# Refining a minibinder against a type III pantothenate kinase

The surface this binder covers lies mostly along the C-terminal helix of a type III pantothenate kinase from Weeksellaceae. It is a largely hydrophobic strip of leucines, a tyrosine and a few small residues, bordered by an arginine and an aspartate. All structures here are computed, and every gain or loss in binding is likewise an estimate rather than a measurement.

Target sequence: MGTDIYANLVAAHHLYPEGKKIIIDFGTALTASCIAENGETIGVIIAPGIITSLNSLVGQTAQLPEIELVKPQSVLGLDTVSCMQSGMVYGFLGMVEGFVERINEEVEDQCMVIATGGVSHIYKPLTSKIHIADRLHTLKGLYHLGANI

Starting binder: QLRELIRRFFQHFTIAPAIYRKLEEVEKDDDDDDDDEEKEFIEMIKPFYIKMKRRAISLFIKILRQ

Structure prediction before any mutation:
Amino acid sequence: MGTDIYANLVAAHHLYPEGKKIIIDFGTALTASCIAENGETIGVIIAPGIITSLNSLVGQTAQLPEIELVKPQSVLGLDTVSCMQSGMVYGFLGMVEGFVERINEEVEDQCMVIATGGVSHIYKPLTSKIHIADRLHTLKGLYHLGANI
Amino acid sequence: QLRELIRRFFQHFTIAPAIYRKLEEVEKDDDDDDDDEEKEFIEMIKPFYIKMKRRAISLFIKILRQ
């Protein structure tokens, strides 16, 4: 797997030593990585990234504007901007919540969930399924790896 | 030994660019709401990336001398 995924797992193991962990990384790809208490990698999910998906949506239709990733007033919108905001925000929120639920079922446990990446702070207050948002998580893992070589 | 030098070179060569790229991503998220501990960590890592890059170059030169 990529260096970022490995760094995320390493950081989670060293920062949060007890229990299974899930790291949700809002990067170029959206990833969900799971690590056991003993530091063994359980597995990874890779999905399209939020910004990549938004850029693709905007780039394929001449009538769709660029938007800010903010929670709209309601799930169902009547104007283009709020419709797109709802799709991007609530669609990816649903994906993240689904990943956490399915991983917890598979590992028969309730993992601690850490979110990282540029938009992680948008999603943290929107769900109880993310326990920690740390935009420096990957970088902490990379630092740990670099310091130990 | 040459095998150990090559291993160490690739470790530095892989990790250092990843640190740089992630630092760039974090700094583009220019949020004045960052707390002092986050800013302190970011500033601590900047010279670390440079040291790793220089180490990779030094290891490469040692490899060429073999």

The 66-residue binder lays two helices along this strip. The first runs from the target's I149, past L142, toward R135, and the second returns over L136, L139 and Y143. Each variant is built on the running best, initially the starting binder, and compared with it.

## The leucine strip and its arginine

What E38I and F41I produce together is much weaker predicted binding. The binder's E38 forms a salt bridge with the target's R135, while its F41 rests against the target's L136, L139 and K140. Isoleucine can supply neither the charge of the first nor the broad ring of the second. The variant cannot be placed reliably on the target, so these losses are inferred, and the starting binder stays.

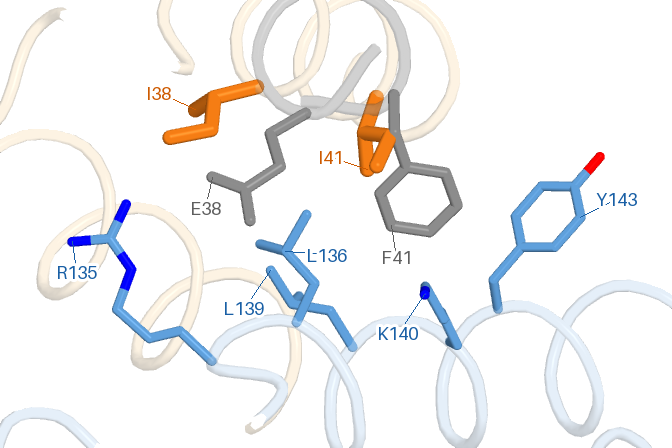
The binder's F41I and E38I beside target residues R135, L136, L139, K140 and Y143, with old side chains gray, new ones orange and target residues blue. Each close-up shows one of several predicted models, with close polar atoms joined by dashes; only those that persist from model to model count as bonds in the text.

What the I15V, L23E variant does to predicted binding, relative to the running best, is reduce it sharply. The binder's I15 lies against the target's L145 and G146, and its L23 against the target's L139. Valine shortens one hydrophobic contact, and glutamate brings a charge to the other. Either could be costly, but no dependable model of the complex emerges to tell them apart.

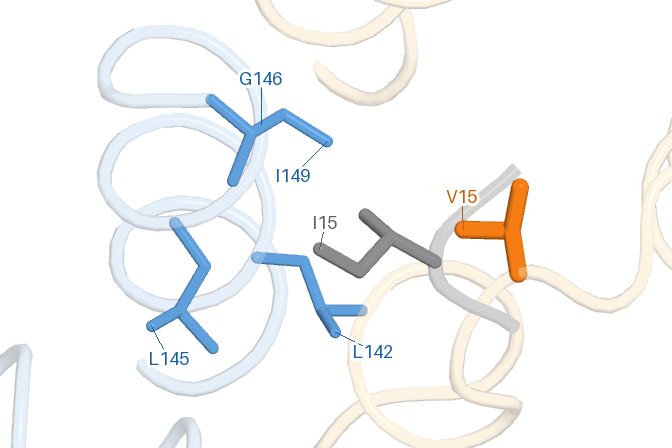
I15V, laid onto the earlier design's pose, near the target's L142, L145, G146 and I149.

In the presence of K22G, D34E, F41P and I45A, modelled binding appears greatly diminished, and the binder's position becomes uncertain. Its K22, F41 and I45 all converge on the target's L139, so these substitutions probably strip much of that leucine's cover. Glycine and proline also tend to destabilize helices. D34E keeps the charge that pairs with the target's R135, but its own effect cannot be separated.

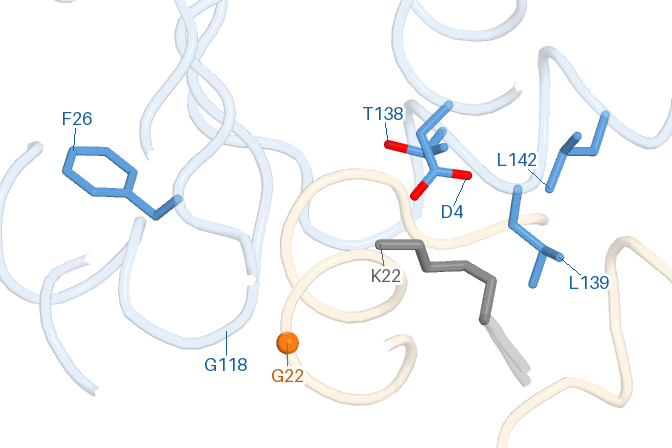
K22G, laid onto the earlier design's pose, with the target's D4, F26, G118, T138, L139 and L142.

## The target's C-terminal end

Q11L and F48M probably leave the binder holding the target less tightly, according to the prediction. The binder's L11 still meets the target's I149, and M48 reaches the same Y143, G146 and A147 as the phenylalanine does. Nearby, the binder's F41 gains the target's Y143, while its I15 loses G146. The contacts explain little, though a flat ring may cover small residues such as glycine and alanine better than a flexible methionine.

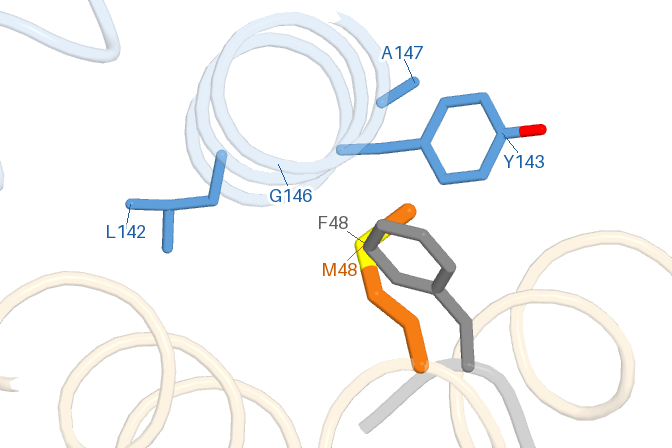
F48M against the target's L142, Y143, G146 and A147.

With I45Y and F48N, the computed complex seems far more loosely bound and has no well-defined arrangement. The binder's I45 normally sits between the target's L139 and Y143, where tyrosine may be too bulky. Asparagine at binder position 48 offers a small polar group in place of a hydrophobic ring. The starting binder remains the running best.

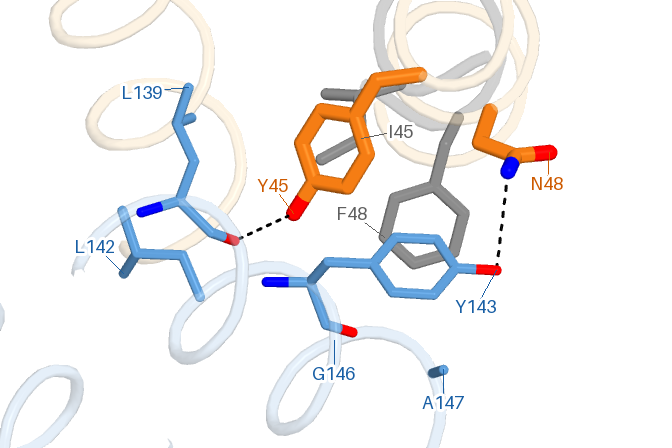
I45Y and F48N near the target's L139, L142, Y143, G146 and A147.

What H12Y and D30A produce is tighter predicted binding, and this variant becomes the running best. The binder's Y12 lies against the target's I149 as the histidine did, and its R8 and I15 now join in around that residue. A30 grazes the target's R135, whereas the aspartate had no steady contact. Fuller enclosure of I149 is a plausible cause, although removing a charge from the binder's very acidic loop could also contribute.

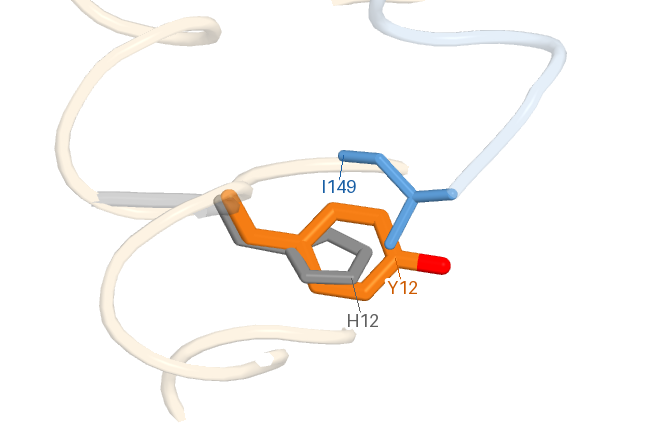
H12Y beside the target's I149.

## The flanks of the strip

What the R21M, K22D, L23F, D29K variant does to modelled binding is reduce it drastically, leaving no trustworthy placement. In the running best, the binder's R21 forms a salt bridge with the target's D4, and its K22 lies over the target's T138 and L139. The variant removes both positive charges and adds a negative one, which probably repels D4. Binder positions 23 and 29 make only glancing contacts beforehand, though the lysine at 29 could also repel the target's R135.

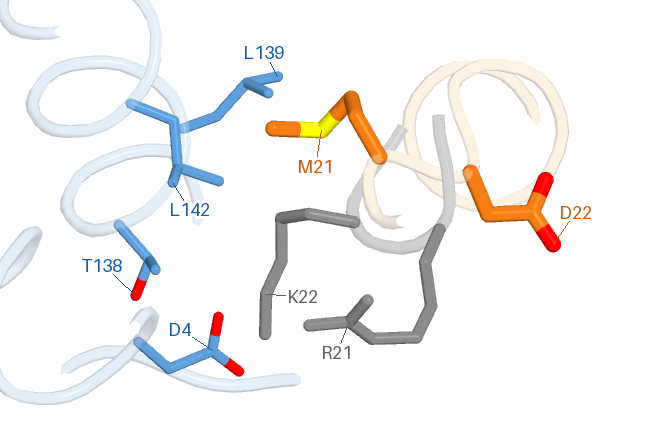
K22D and R21M, laid onto the earlier design's pose, near the target's D4, T138, L139 and L142.

In the presence of V26R and F48M, predicted binding appears much diminished. The binder's V26 makes a backbone hydrogen bond to the target's R135 and leans on L136. Arginine loses the bond and only skims the leucine, perhaps because a long, positive side chain fits poorly beside R135. The binder's M48 misses the target's A147, and its Y12 slips off I149. A new salt bridge from the binder's D31 to R135 evidently does not compensate.

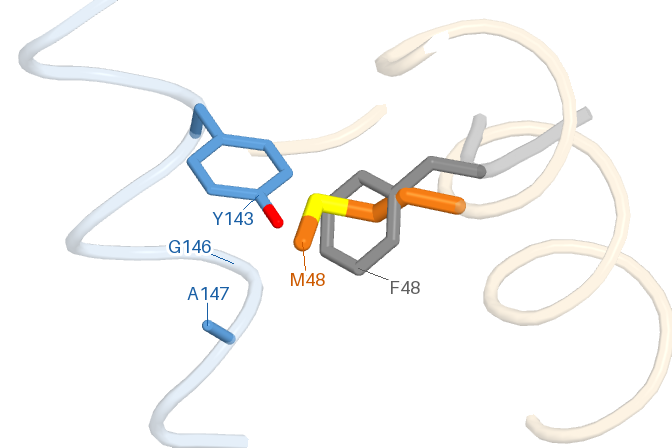
F48M facing the target's Y143, G146 and A147.

R8V, V26E, D29N and M52P probably leave the binder much less tightly attached, and the prediction settles on no clear complex. Valine shortens the reach of binder position 8 toward the target's I149, and glutamate puts a charge beside the target's L136. Proline is likely to distort the second helix where M52 meets the target's G146. D29N alters only a marginal contact, but no single cause can be identified.

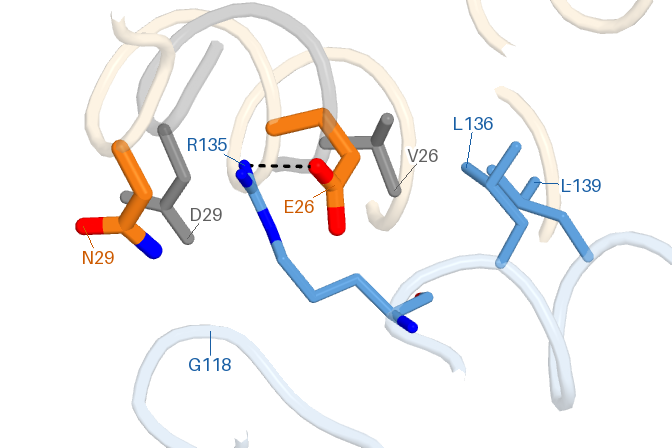
V26E and D29N near the target's G118, R135, L136 and L139.

With Q11Y, T14Y, A18F and D29Q, the modelled complex seems far looser, and the binder cannot be positioned with confidence. Its Q11, T14 and A18 face the target's I149, T3 and L142 from one side of the first helix. Large rings along this face may hold the helix away from the target, especially where only an alanine sat against L142. The design carrying H12Y and D30A stays the running best.

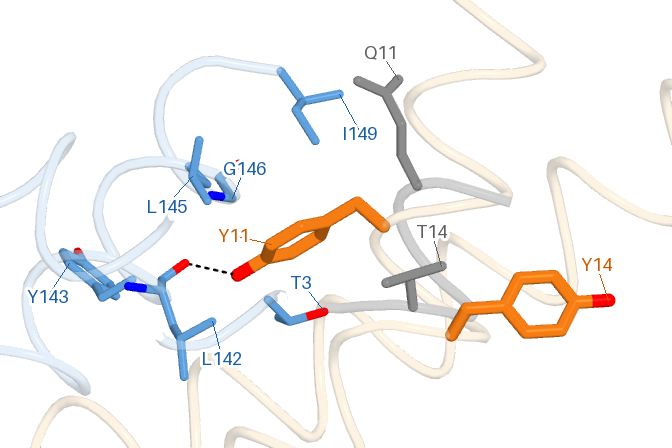
Q11Y and T14Y with the target's T3, L142, Y143, L145, G146 and I149.

## The edge between the target's D4 and L139

What K22I and E38M produce is weaker predicted binding. The binder's I22 keeps the lysine's contacts with the target's T138 and L139, and M38 still touches the target's L136. The salt bridge to the target's R135 disappears, as does an unfavorable approach to its D134. This suggests that the bridge is worth more than the repulsion costs, although losing the lysine's charge may matter too.

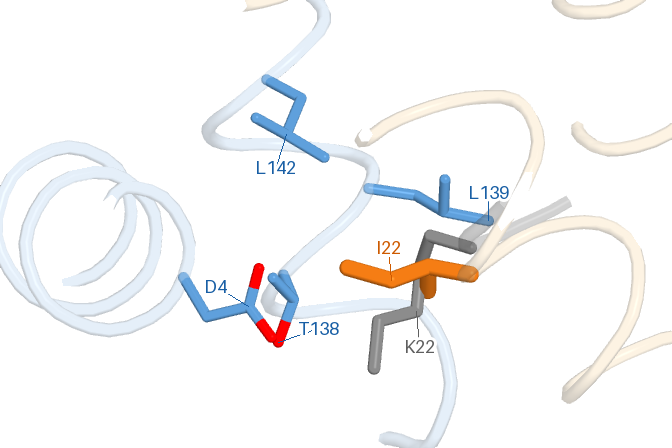
K22I beside the target's D4, T138, L139 and L142.

What the K22Y, F41V variant does to computed binding is reduce it greatly. The binder's Y22 hydrogen-bonds to the target's D4 and lies against T138 and L142, but leaves L139. Its V41 retains only the target's L136, giving up L139 and K140. Both substitutions thus uncover L139, and the new polar contact at the edge seems a poor exchange.

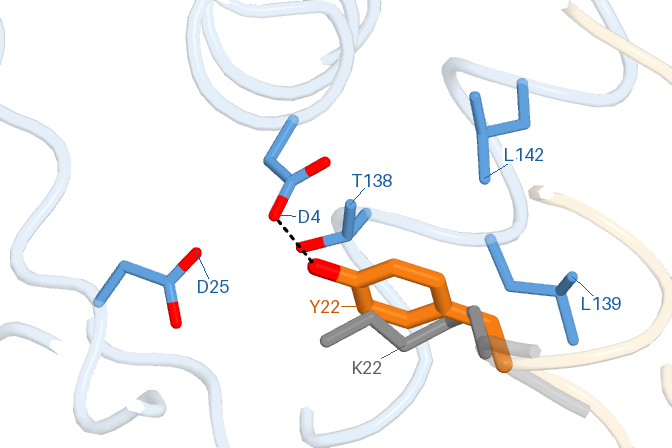
K22Y among the target's D4, D25, T138, L139 and L142.

In the presence of K22E and I42M, predicted binding appears diminished. The contacts are unchanged and so do not explain it: the binder's E22 still meets the target's T138 and L139, and M42 still meets L136. One reasonable inference is that a negative charge is unwelcome so near the target's D4.

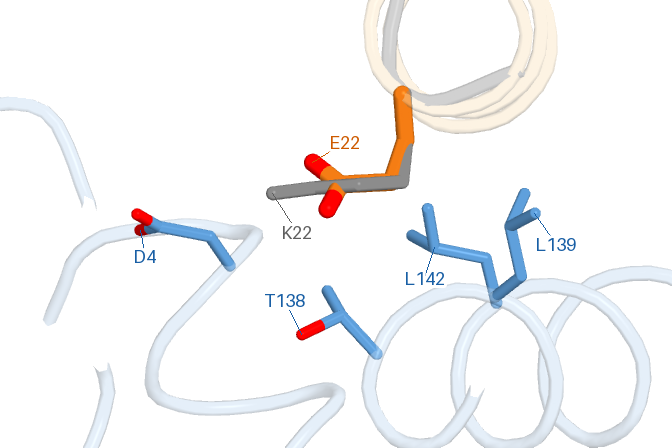
K22E near the target's D4, T138, L139 and L142.

## Along the binder's two helices

R8F, Q11W, Y12I and T14S probably leave the binder far less tightly bound in the model. Its W11 covers the target's G146 and I149, but F8 and I12 make no lasting contact, and S14 only brushes the target's T3, as threonine does. The binder's I15 also loses G146 and I149, and its M52 loses G146. The tryptophan may be crowding its neighbors, replacing a cluster of contacts with a single large side chain.

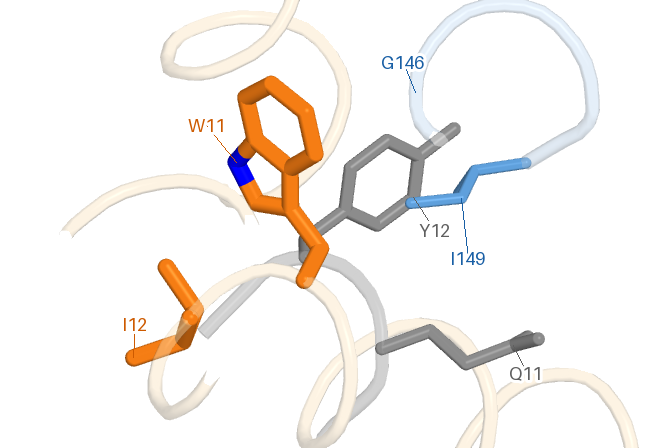
Q11W and Y12I beside the target's G146 and I149.

With R3A, V26A, I45M and M52Q, the predicted complex seems more tightly bound, and this variant becomes the running best. The binder's M45 keeps the isoleucine's place between the target's L139 and Y143, where its flexible chain may fit more comfortably. A26 preserves the backbone hydrogen bond to the target's R135, and the binder's K22 gains a salt bridge with D4.

Some contact is given up: the binder's A26 and F41 no longer touch the target's L136, and Q52 only grazes G146. Binder position 3 stays clear of the target. The new bridge is an attractive explanation, but none of the substitutions can be credited alone.

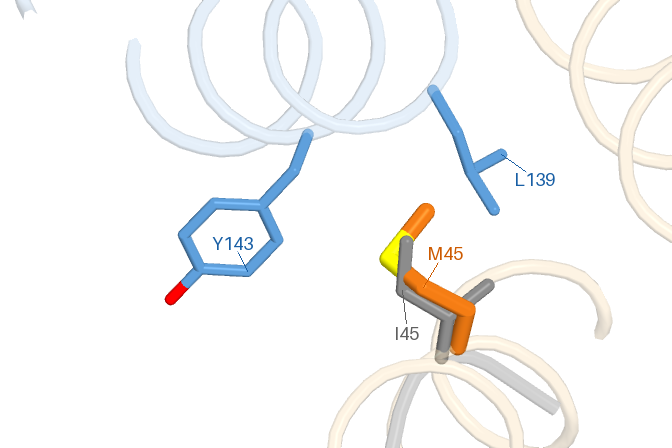
I45M against the target's L139 and Y143.

What I19A, K22Q, D29N and Y49A produce is weaker predicted binding. The binder's Q22 keeps the lysine's contacts with the target's T138, L139 and L142, but cannot form the salt bridge with D4. A19 only skims the L142 that isoleucine presses against, and the binder's T14 loses the target's T3. Contacts at binder positions 29 and 49 do not change, so the lost charge and thinner packing are the likelier causes.

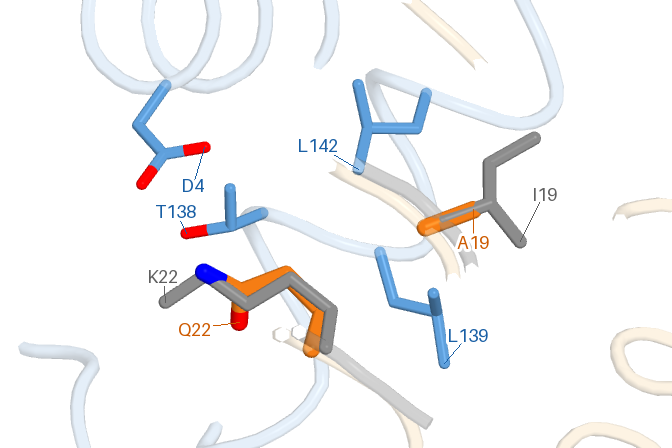
K22Q and I19A near the target's D4, T138, L139 and L142.

What the Y12W, K22Y, Q52H, R55D variant does to predicted binding is reduce it steeply. The binder's W12 still meets the target's I149, H52 stays marginal at G146, and D55 makes no steady contact. Y22 trades the salt bridge with the target's D4 for a hydrogen bond and some packing, and the binder's T14 again loses T3. The missing bridge may contribute, but these changes hardly account for so large a drop.

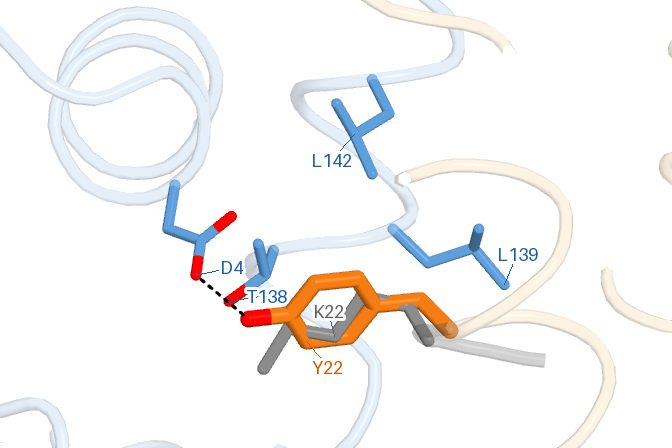
K22Y with the target's D4, T138, L139 and L142.

## The whole interface

The best design overall carries H12Y and D30A together with R3A, V26A, I45M and M52Q. It is predicted to bind far better than the starting binder, and its interface is modelled with confidence.

Final binder: QLAELIRRFFQYFTIAPAIYRKLEEAEKDADDDDDDEEKEFIEMMKPFYIKQKRRAISLFIKILRQ

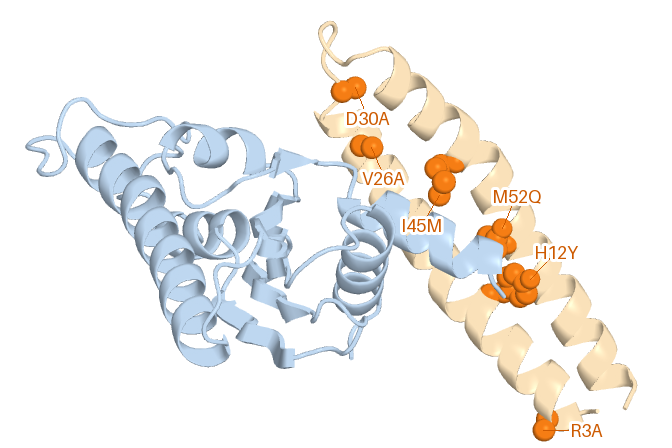
The final complex, with the target pale blue, the binder pale orange and side chains that differ from the start as orange spheres.

The predictions favor a close hydrophobic fit along the target's helix, though substitutions always come in groups and individual preferences remain inferences. The binder's F41 and M45 cover the target's L139, and its M44, M45 and F48 surround Y143. A18 and I19 meet the target's L142, while R8, Q11, Y12 and I15 enclose I149. Aromatic rings suit binder positions 12, 41 and 48, mid-sized aliphatic chains suit 15, 19 and 45, and small side chains suit 18 and 26.

At the borders, the predictions favor complementary charge: the binder's R21 and K22 for the target's D4, and its D34 and E38 for R135, supported by the backbone hydrogen bond from position 26. Every variant that replaces K22, F41 or F48 is predicted to bind less well. The models argue against acidic residues near the target's D4, long charged side chains at binder position 26, helix-breaking residues, and large rings crowded together along the first helix.